# Nanobody side chains at the surface of a Phytophthora OTU domain

The target is an OTU domain-containing protein from Phytophthora.

Target sequence: MHEWHLRYQHLFDDDDSDDDKEGLCLQKPAWYTPEDIRSSLFCCLRHAFARYEDDYLTDLTQYMQELEELSGLFDEDYLVSIRNEQSDGSELAIFAAAQYHGCNIELKTLNYNCKVVSTFTYSVDDASRTISIARIGLYYCLQVEGMHI

Starting nanobody, numbered sequentially: QVQLVESGGGLVQAGGSLRLSCAASGRTSSIKANGWFRQAPGKEREFVAAIYSNGKLAYYADSVKGRFTISRDNAKNTVYLQMNSLKPEDTAVYYCAAKGSLEGSVFDQDPYDYWGQGTQVTVSS

The two are predicted to dock like this:
Amino acid sequence: MHEWHLRYQHLFDDDDSDDDKEGLCLQKPAWYTPEDIRSSLFCCLRHAFARYEDDYLTDLTQYMQELEELSGLFDEDYLVSIRNEQSDGSELAIFAAAQYHGCNIELKTLNYNCKVVSTFTYSVDDASRTISIARIGLYYCLQVEGMHI
Amino acid sequence: QVQLVESGGGLVQAGGSLRLSCAASGRTSSIKANGWFRQAPGKEREFVAAIYSNGKLAYYADSVKGRFTISRDNAKNTVYLQMNSLKPEDTAVYYCAAKGSLEGSVFDQDPYDYWGQGTQVTVSS
Repeated sequence: MHEWHLRYQHLFDDDDSDDDKEGLCLQKPAWYTPEDIRSSLFCCLRHAFARYEDDYLTDLTQYMQELEELSGLFDEDYLVSIRNEQSDGSELAIFAAAQYHGCNIELKTLNYNCKVVSTFTYSVDDASRTISIARIGLYYCLQVEGMHI
Repeated sequence: QVQLVESGGGLVQAGGSLRLSCAASGRTSSIKANGWFRQAPGKEREFVAAIYSNGKLAYYADSVKGRFTISRDNAKNTVYLQMNSLKPEDTAVYYCAAKGSLEGSVFDQDPYDYWGQGTQVTVSS
């Protein structure tokens, strides 16, 4: 059993009868919920953009090195940790992914009571679509597009 | 190992401008990002702006976008918050903060390792 299941299991409960909550429940099938906390952001990105092949993280980190906005911020150890799925790269990786895919990425940050404490959109000019991800601590989930039209 | 000192707060009329400074000392080369947060009486501390150490990528809360500009002067190890078109709702204690890691969000206060003592900004109508 993965340790993150024990820490975060209350966030995946099917139904909380307390309708007073102004929280975002991360329930399947409306949310794609990766199993590995350390790579959950990239699992979400792979799923959203259908990039399941081994070279995706190599391509993304190579693109991050080319972005002027990120020049001088990180060393090779940081990029290696992303490629080895040992770190998610946080909002720098999200910023780069939005540019790389030409897609707006909306990030909702939740506290451990499933309340949204901030929302930010990584916007791209002439974006083809918008995807929505939620973060709790170091764990990311993806809102499934079009499932509940 | 990093110390932050804010200055530039004060009383200003609505529509006016103010520039906050955050001077860093100590192991400043370890800083990866700087942020400004604010706290009005009886409210939670909230994100205002952040800038990465390269000075090229910055983010703003929606409530201040277009009015506030964060910048840094690496030669002086100082981060600035230029606040224009001030409103009474901007009244708060403003805190500068610094992150020593690229991990964690610049929008959240928890990843910030170092904090100043705060400077009061009061905007009168």

All structures and binding outcomes here are computational predictions, and none comes from an assay.

## CDR2 and CDR3 around target Glu91 and Leu92

The first variant is Y52L/Y59T in CDR2. Binder Tyr52 rests on target Leu73 and Leu92, and Tyr59 on target Phe120 and Tyr122. Predicted affinity falls. Leu52 keeps both leucine contacts, but Thr59 only grazes Phe120. Lost aromatic packing is a plausible cause, though the pair cannot be separated.

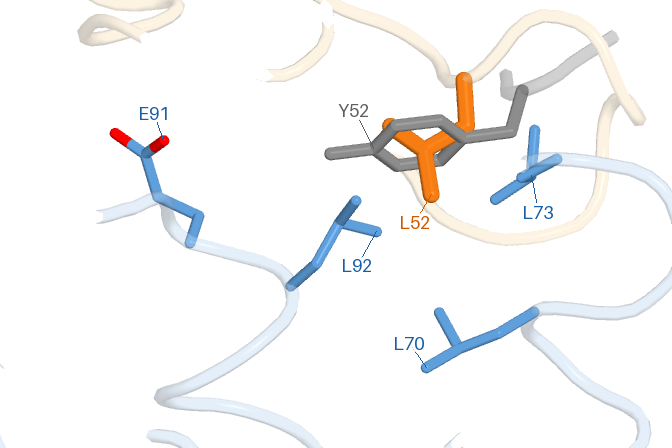
Y52L beside target Leu73 and Leu92, with old side chains gray, new ones orange and target residues blue in all close-ups. The close-ups each come from a single predicted structure, whose polar contacts are dashed; a bond that most other predictions lack is treated as absent in the text.

Y52M/S105D replaces the same tyrosine along with CDR3 Ser105, which hydrogen-bonds to target Arg135. Predicted affinity holds steady, and the parent sequence stays. Met52 retains only Leu73, while Asp105 forms a salt bridge with Arg135 but sits near the target's negative Glu91. Gains and losses may cancel.

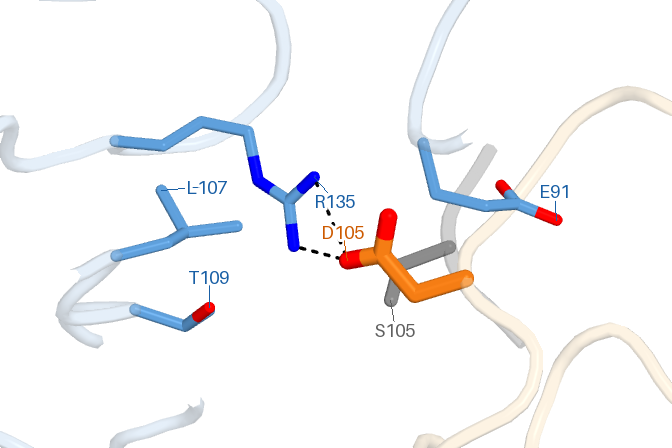
S105D near target Glu91 and Arg135.

A58T changes a CDR2 alanine with no lasting target contact. The computed affinity is essentially unchanged. Threonine makes no steady contact either, so the replacement is left behind.

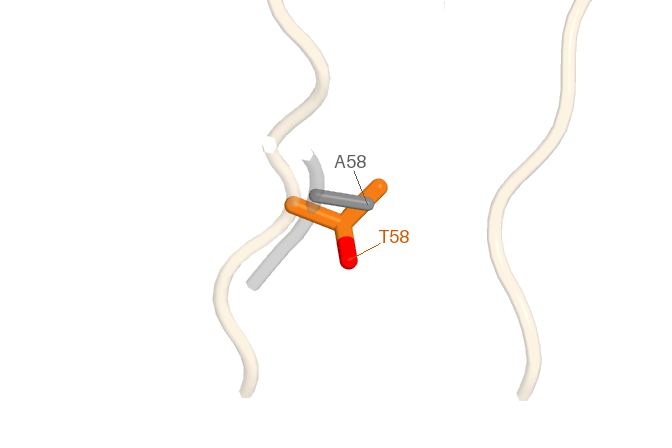
A58T, with no target residue close enough to draw.

In CDR3, E103D shortens a glutamate that hydrogen-bonds to target Ser87. The replacement is predicted to be neutral and is not kept. Aspartate makes the same bond, apparently reaching far enough.

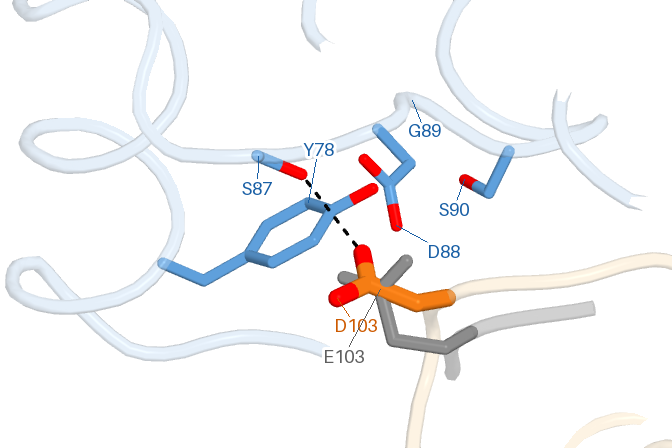
E103D near target Ser87.

L57E/L102F replaces two binder leucines. Leu57 lies against target Phe95, while Leu102 contacts target Phe74, Tyr78 and Leu92 and makes a backbone hydrogen bond to Ser90. The pair is predicted to destabilize the complex. Glu57 now touches acidic Glu69 as well as Phe95, and Phe102 gains Leu73 but loses Phe74 and the Ser90 bond. Either an unwelcome charge or a poorly fitting ring could be responsible.

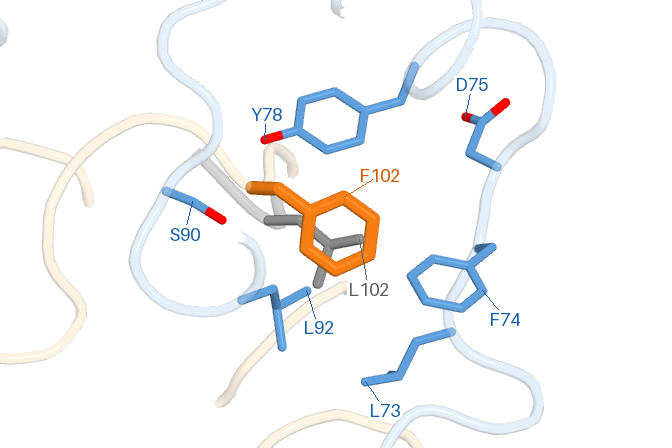
L102F among target Leu73, Phe74, Tyr78 and Leu92.

## CDR2 beside target Glu69

K56V removes a binder lysine that lies along target Glu68 and Glu69, salt-bridging the former and hydrogen-bonding to Ser71. Predicted affinity rises, making this the parent sequence. Val56 touches only Glu69, so local contacts do not explain the gain. A small rearrangement may help: binder Tyr59 gains a hydrogen bond to target Tyr122, and the backbone of framework Tyr60 gains one to Ser118, although CDR3 loses some contacts.

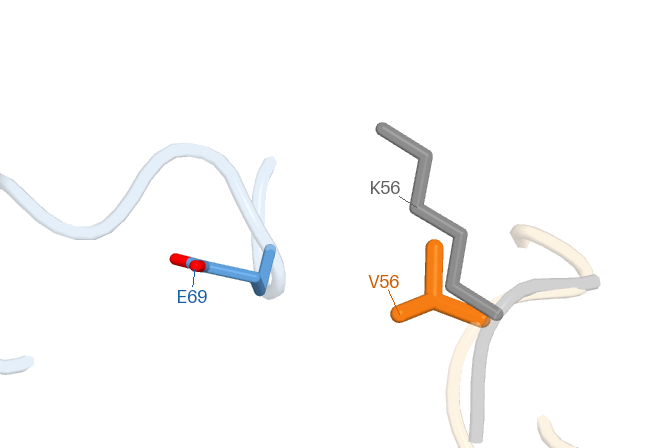
K56V beside target Glu69, with the old binder overlaid on the new pose.

Next comes N54W/L57I. Binder Asn54 hydrogen-bonds to the target backbone at Glu69 and Ser71 and touches Leu73, while Leu57 meets Phe95. Predicted affinity falls sharply. Ile57 still reaches Phe95, but Trp54 trades the hydrogen bonds for packing on Glu69, Leu70 and Leu73, and binder Val56 loses Glu69. The indole may be too bulky for this spot.

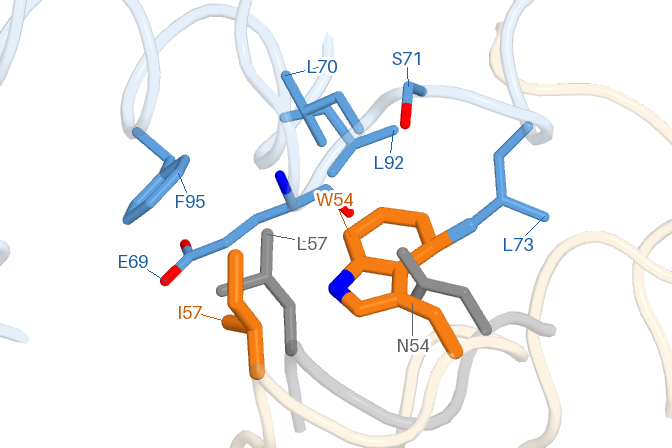
N54W/L57I near target Glu69, Leu70, Leu73 and Phe95.

## CDR3 around target Ser87 and Arg135

F107N/D108Q alters binder Phe107, now lying on target Glu91, Thr109 and Ser118, and Asp108, which salt-bridges Arg135. This variant is predicted to destabilize the complex. Asn107 hydrogen-bonds to Thr109 and Arg135, and Gln108 touches Thr109 and Gly137. These contacts seem a poor exchange for a ring and a charge pair, especially as binder Tyr59 and Tyr60 also lose their hydrogen bonds.

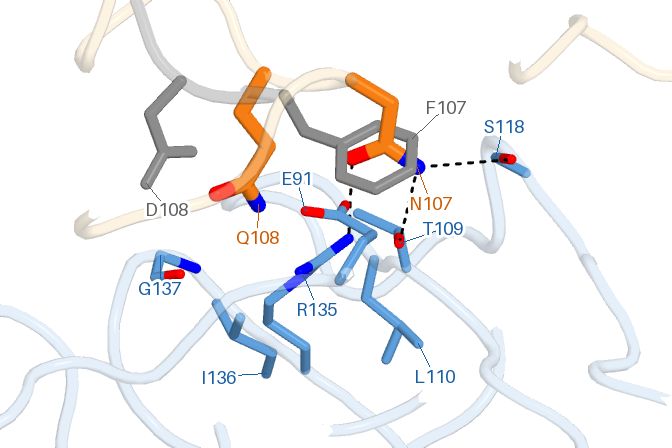
F107N/D108Q near target Glu91, Thr109, Ser118 and Arg135.

E103G/G104R acts where the binder makes little contact: in this parent, Glu103 just brushes target Ser87, and Gly104 brushes Ser90. The replacements are predicted to stabilize the complex, and both carry forward. Arg104 reaches target Leu138, binder Ser105 settles against Arg135, and the Val106 backbone regains a hydrogen bond to Glu91. Moving the glycine may let the loop seat better, but neither replacement is tested alone.

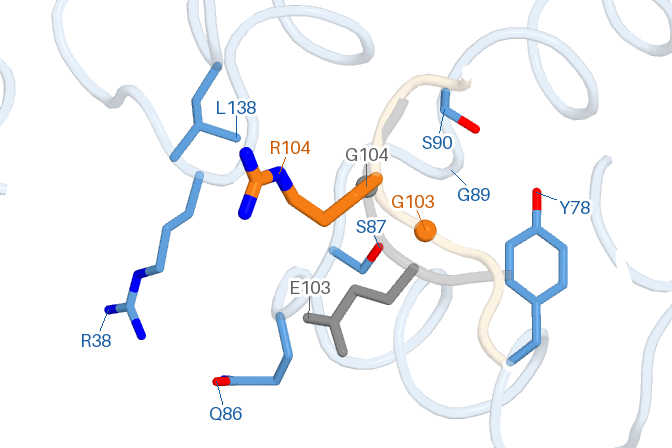
E103G/G104R near target Ser87, Ser90 and Leu138.

## Target Leu73, Leu92 and their polar neighbors

Y52D replaces the binder tyrosine that covers target Leu73 and Leu92 and now also hydrogen-bonds to Glu91. There is a large fall in predicted affinity. Asp52 keeps only Leu73. Since methionine also lost Leu92 in a variant that held steady, the likelier problem is a negative charge beside the leucines and Glu91.

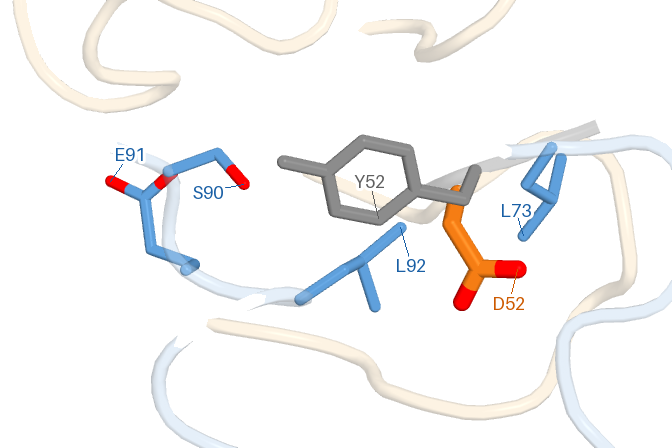
Y52D near target Leu73, Glu91 and Leu92.

With S105R, a long cationic side chain replaces the binder serine that hydrogen-bonds to both target Glu91 and Arg135. The complex is predicted to be strongly destabilized. Arg105 gains a salt bridge to Asp88 and a hydrogen bond to Tyr140, but it lies close to positive Arg135, and the Tyr59 and Tyr60 hydrogen bonds disappear from the binder. Repulsion and bulk probably outweigh the additions.

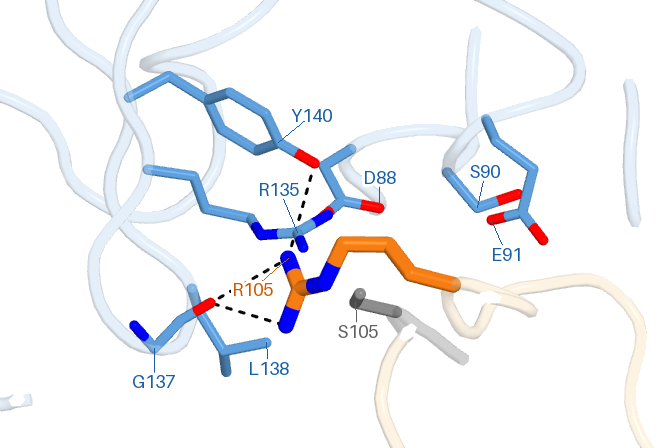
S105R among target Asp88, Glu91, Arg135 and Tyr140.

L102H changes the binder leucine nestled against target Phe74, Tyr78 and Leu92. Predicted affinity falls steeply. His102 leaves those partners to touch Leu73 and hydrogen-bond to its backbone, and the nanobody shifts position. A polar ring seems ill suited to this hydrophobic cluster.

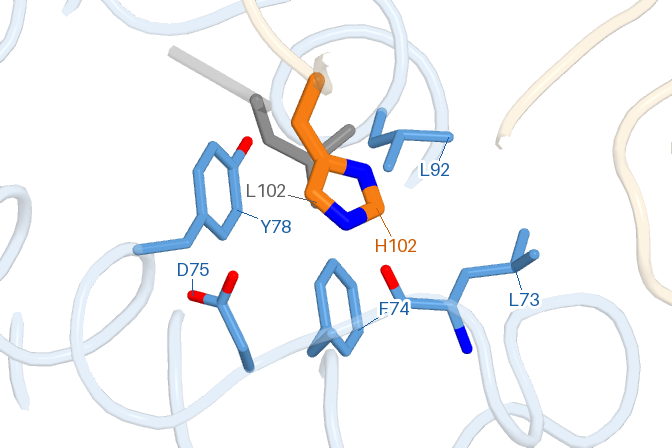
L102H near target Leu73, Phe74, Tyr78 and Leu92.

## CDR2 and the contacts near the target's strands

L57I now appears alone, at the binder's contact with target Phe95. Computed affinity stays level, so the parent sequence stands. Isoleucine makes the same contact, which suggests that tryptophan caused the drop with N54W/L57I, although the parent differed then.

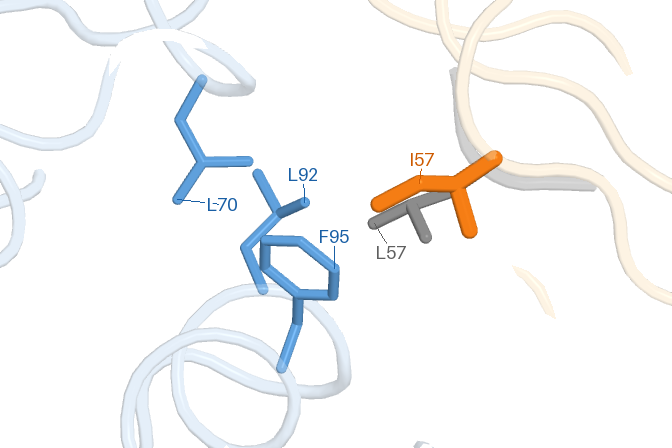
L57I beside target Phe95.

V56D/F107Y replaces binder Val56, against target Glu69, and Phe107, against Glu91, Thr109 and Ser118. Predicted affinity rises, and the variant becomes the parent sequence. Asp56 has little contact with Glu69, while Tyr107 preserves the ring's packing and adds a hydrogen bond to Ser118. That hydroxyl is an appealing explanation, but its share of the gain is unknown.

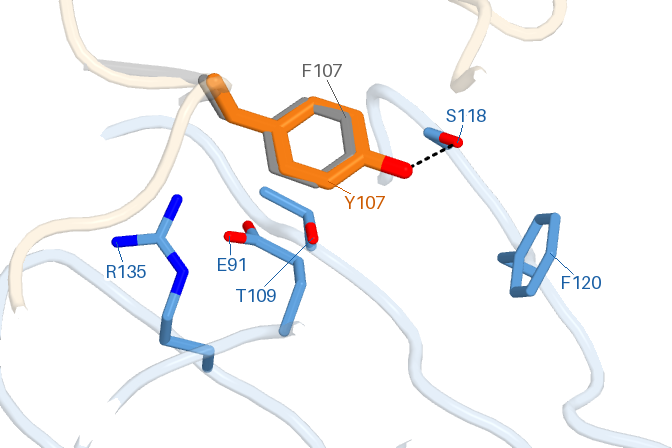
F107Y near target Glu91, Thr109 and Ser118.

N54V removes the binder amide that hydrogen-bonds to the target's Glu69 backbone and touches Leu73. Predicted affinity hardly moves, and asparagine stays. Val54 lies against Leu70 and Leu73, so compact hydrophobic packing may make up for the bond where tryptophan apparently could not.

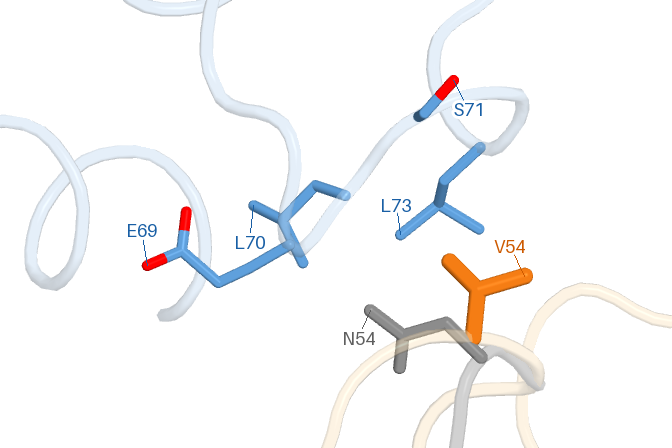
N54V near target Glu69, Leu70 and Leu73.

In A58L/Y59F, binder Ala58 starts out skimming target Phe120, while Tyr59 contacts Glu91, Phe120 and Tyr122 and hydrogen-bonds to the last. The pair is predicted to leave stability about the same and is not adopted. Leu58 remains peripheral, and Phe59 keeps the packing without the bond. The ring probably matters more than its hydroxyl.

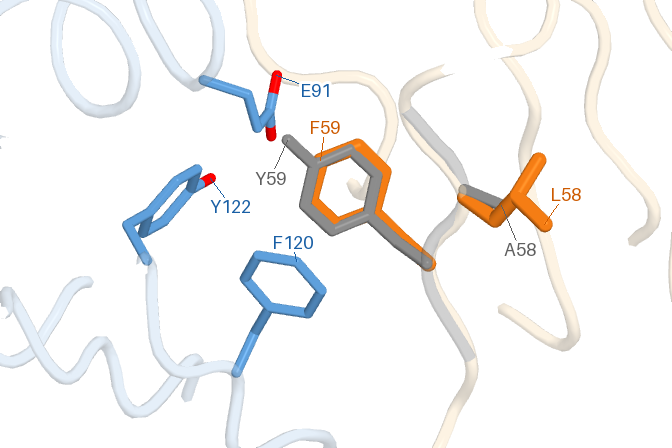
A58L/Y59F near target Glu91, Phe120 and Tyr122.

D56H/R104K replaces binder Asp56, marginally touching target Glu69, and Arg104, resting on Leu138. No clear change in affinity is predicted, and the parent sequence is retained. His56 stays at the fringe, and Lys104 only brushes Ser90, Glu91 and Leu138. Firm packing on Leu138 therefore looks dispensable.

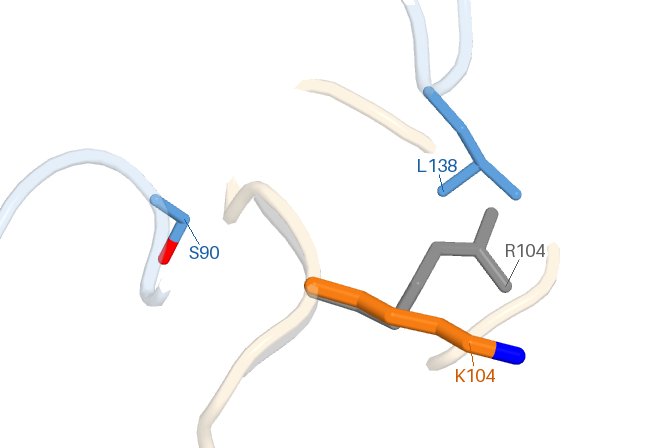
R104K near target Ser90 and Leu138.

## The whole interface

The best design carries K56D/E103G/G104R/F107Y. Its predicted affinity is far higher than that of the starting nanobody, and its interface is modelled with confidence.

Final sequence: QVQLVESGGGLVQAGGSLRLSCAASGRTSSIKANGWFRQAPGKEREFVAAIYSNGDLAYYADSVKGRFTISRDNAKNTVYLQMNSLKPEDTAVYYCAAKGSLGRSVYDQDPYDYWGQGTQVTVSS

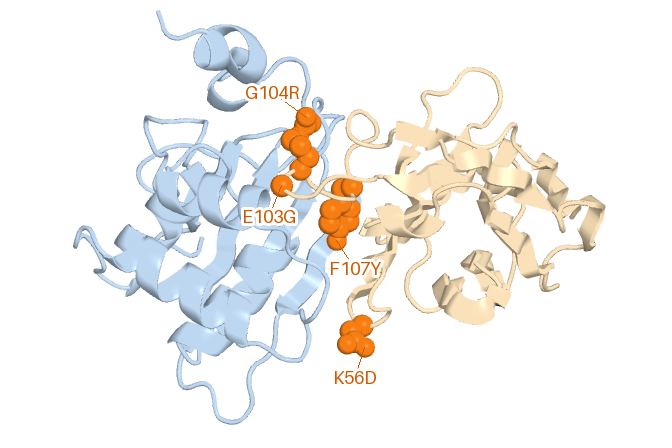
The final complex, with the target pale blue, the binder pale orange and side chains that differ from the start as orange spheres.

The predictions favor hydrophobic cover for target Leu73, Phe74, Tyr78, Leu92 and Phe95, supplied by binder Tyr52, Leu102 and a leucine or isoleucine at 57. They also favor aromatic rings facing the target's strands: tyrosine or phenylalanine at 59 against Phe120 and Tyr122, and tyrosine at 107 against Thr109 and Ser118. Around target Glu91 and Arg135, a small polar residue suits binder position 105, with Asp108 providing a salt bridge to the arginine.

At the edges, the models favor glycine at 103 paired with arginine or lysine at 104, a compact residue at 54, and valine over the original lysine at 56. Aspartate and histidine also appear acceptable at 56, and position 58 seems tolerant.

The clearest things to avoid, by these predictions, are aspartate at binder position 52, histidine at 102 and arginine at 105, and probably tryptophan at 54. Paired replacements also argue, less directly, against giving up the rings at 59 and 107.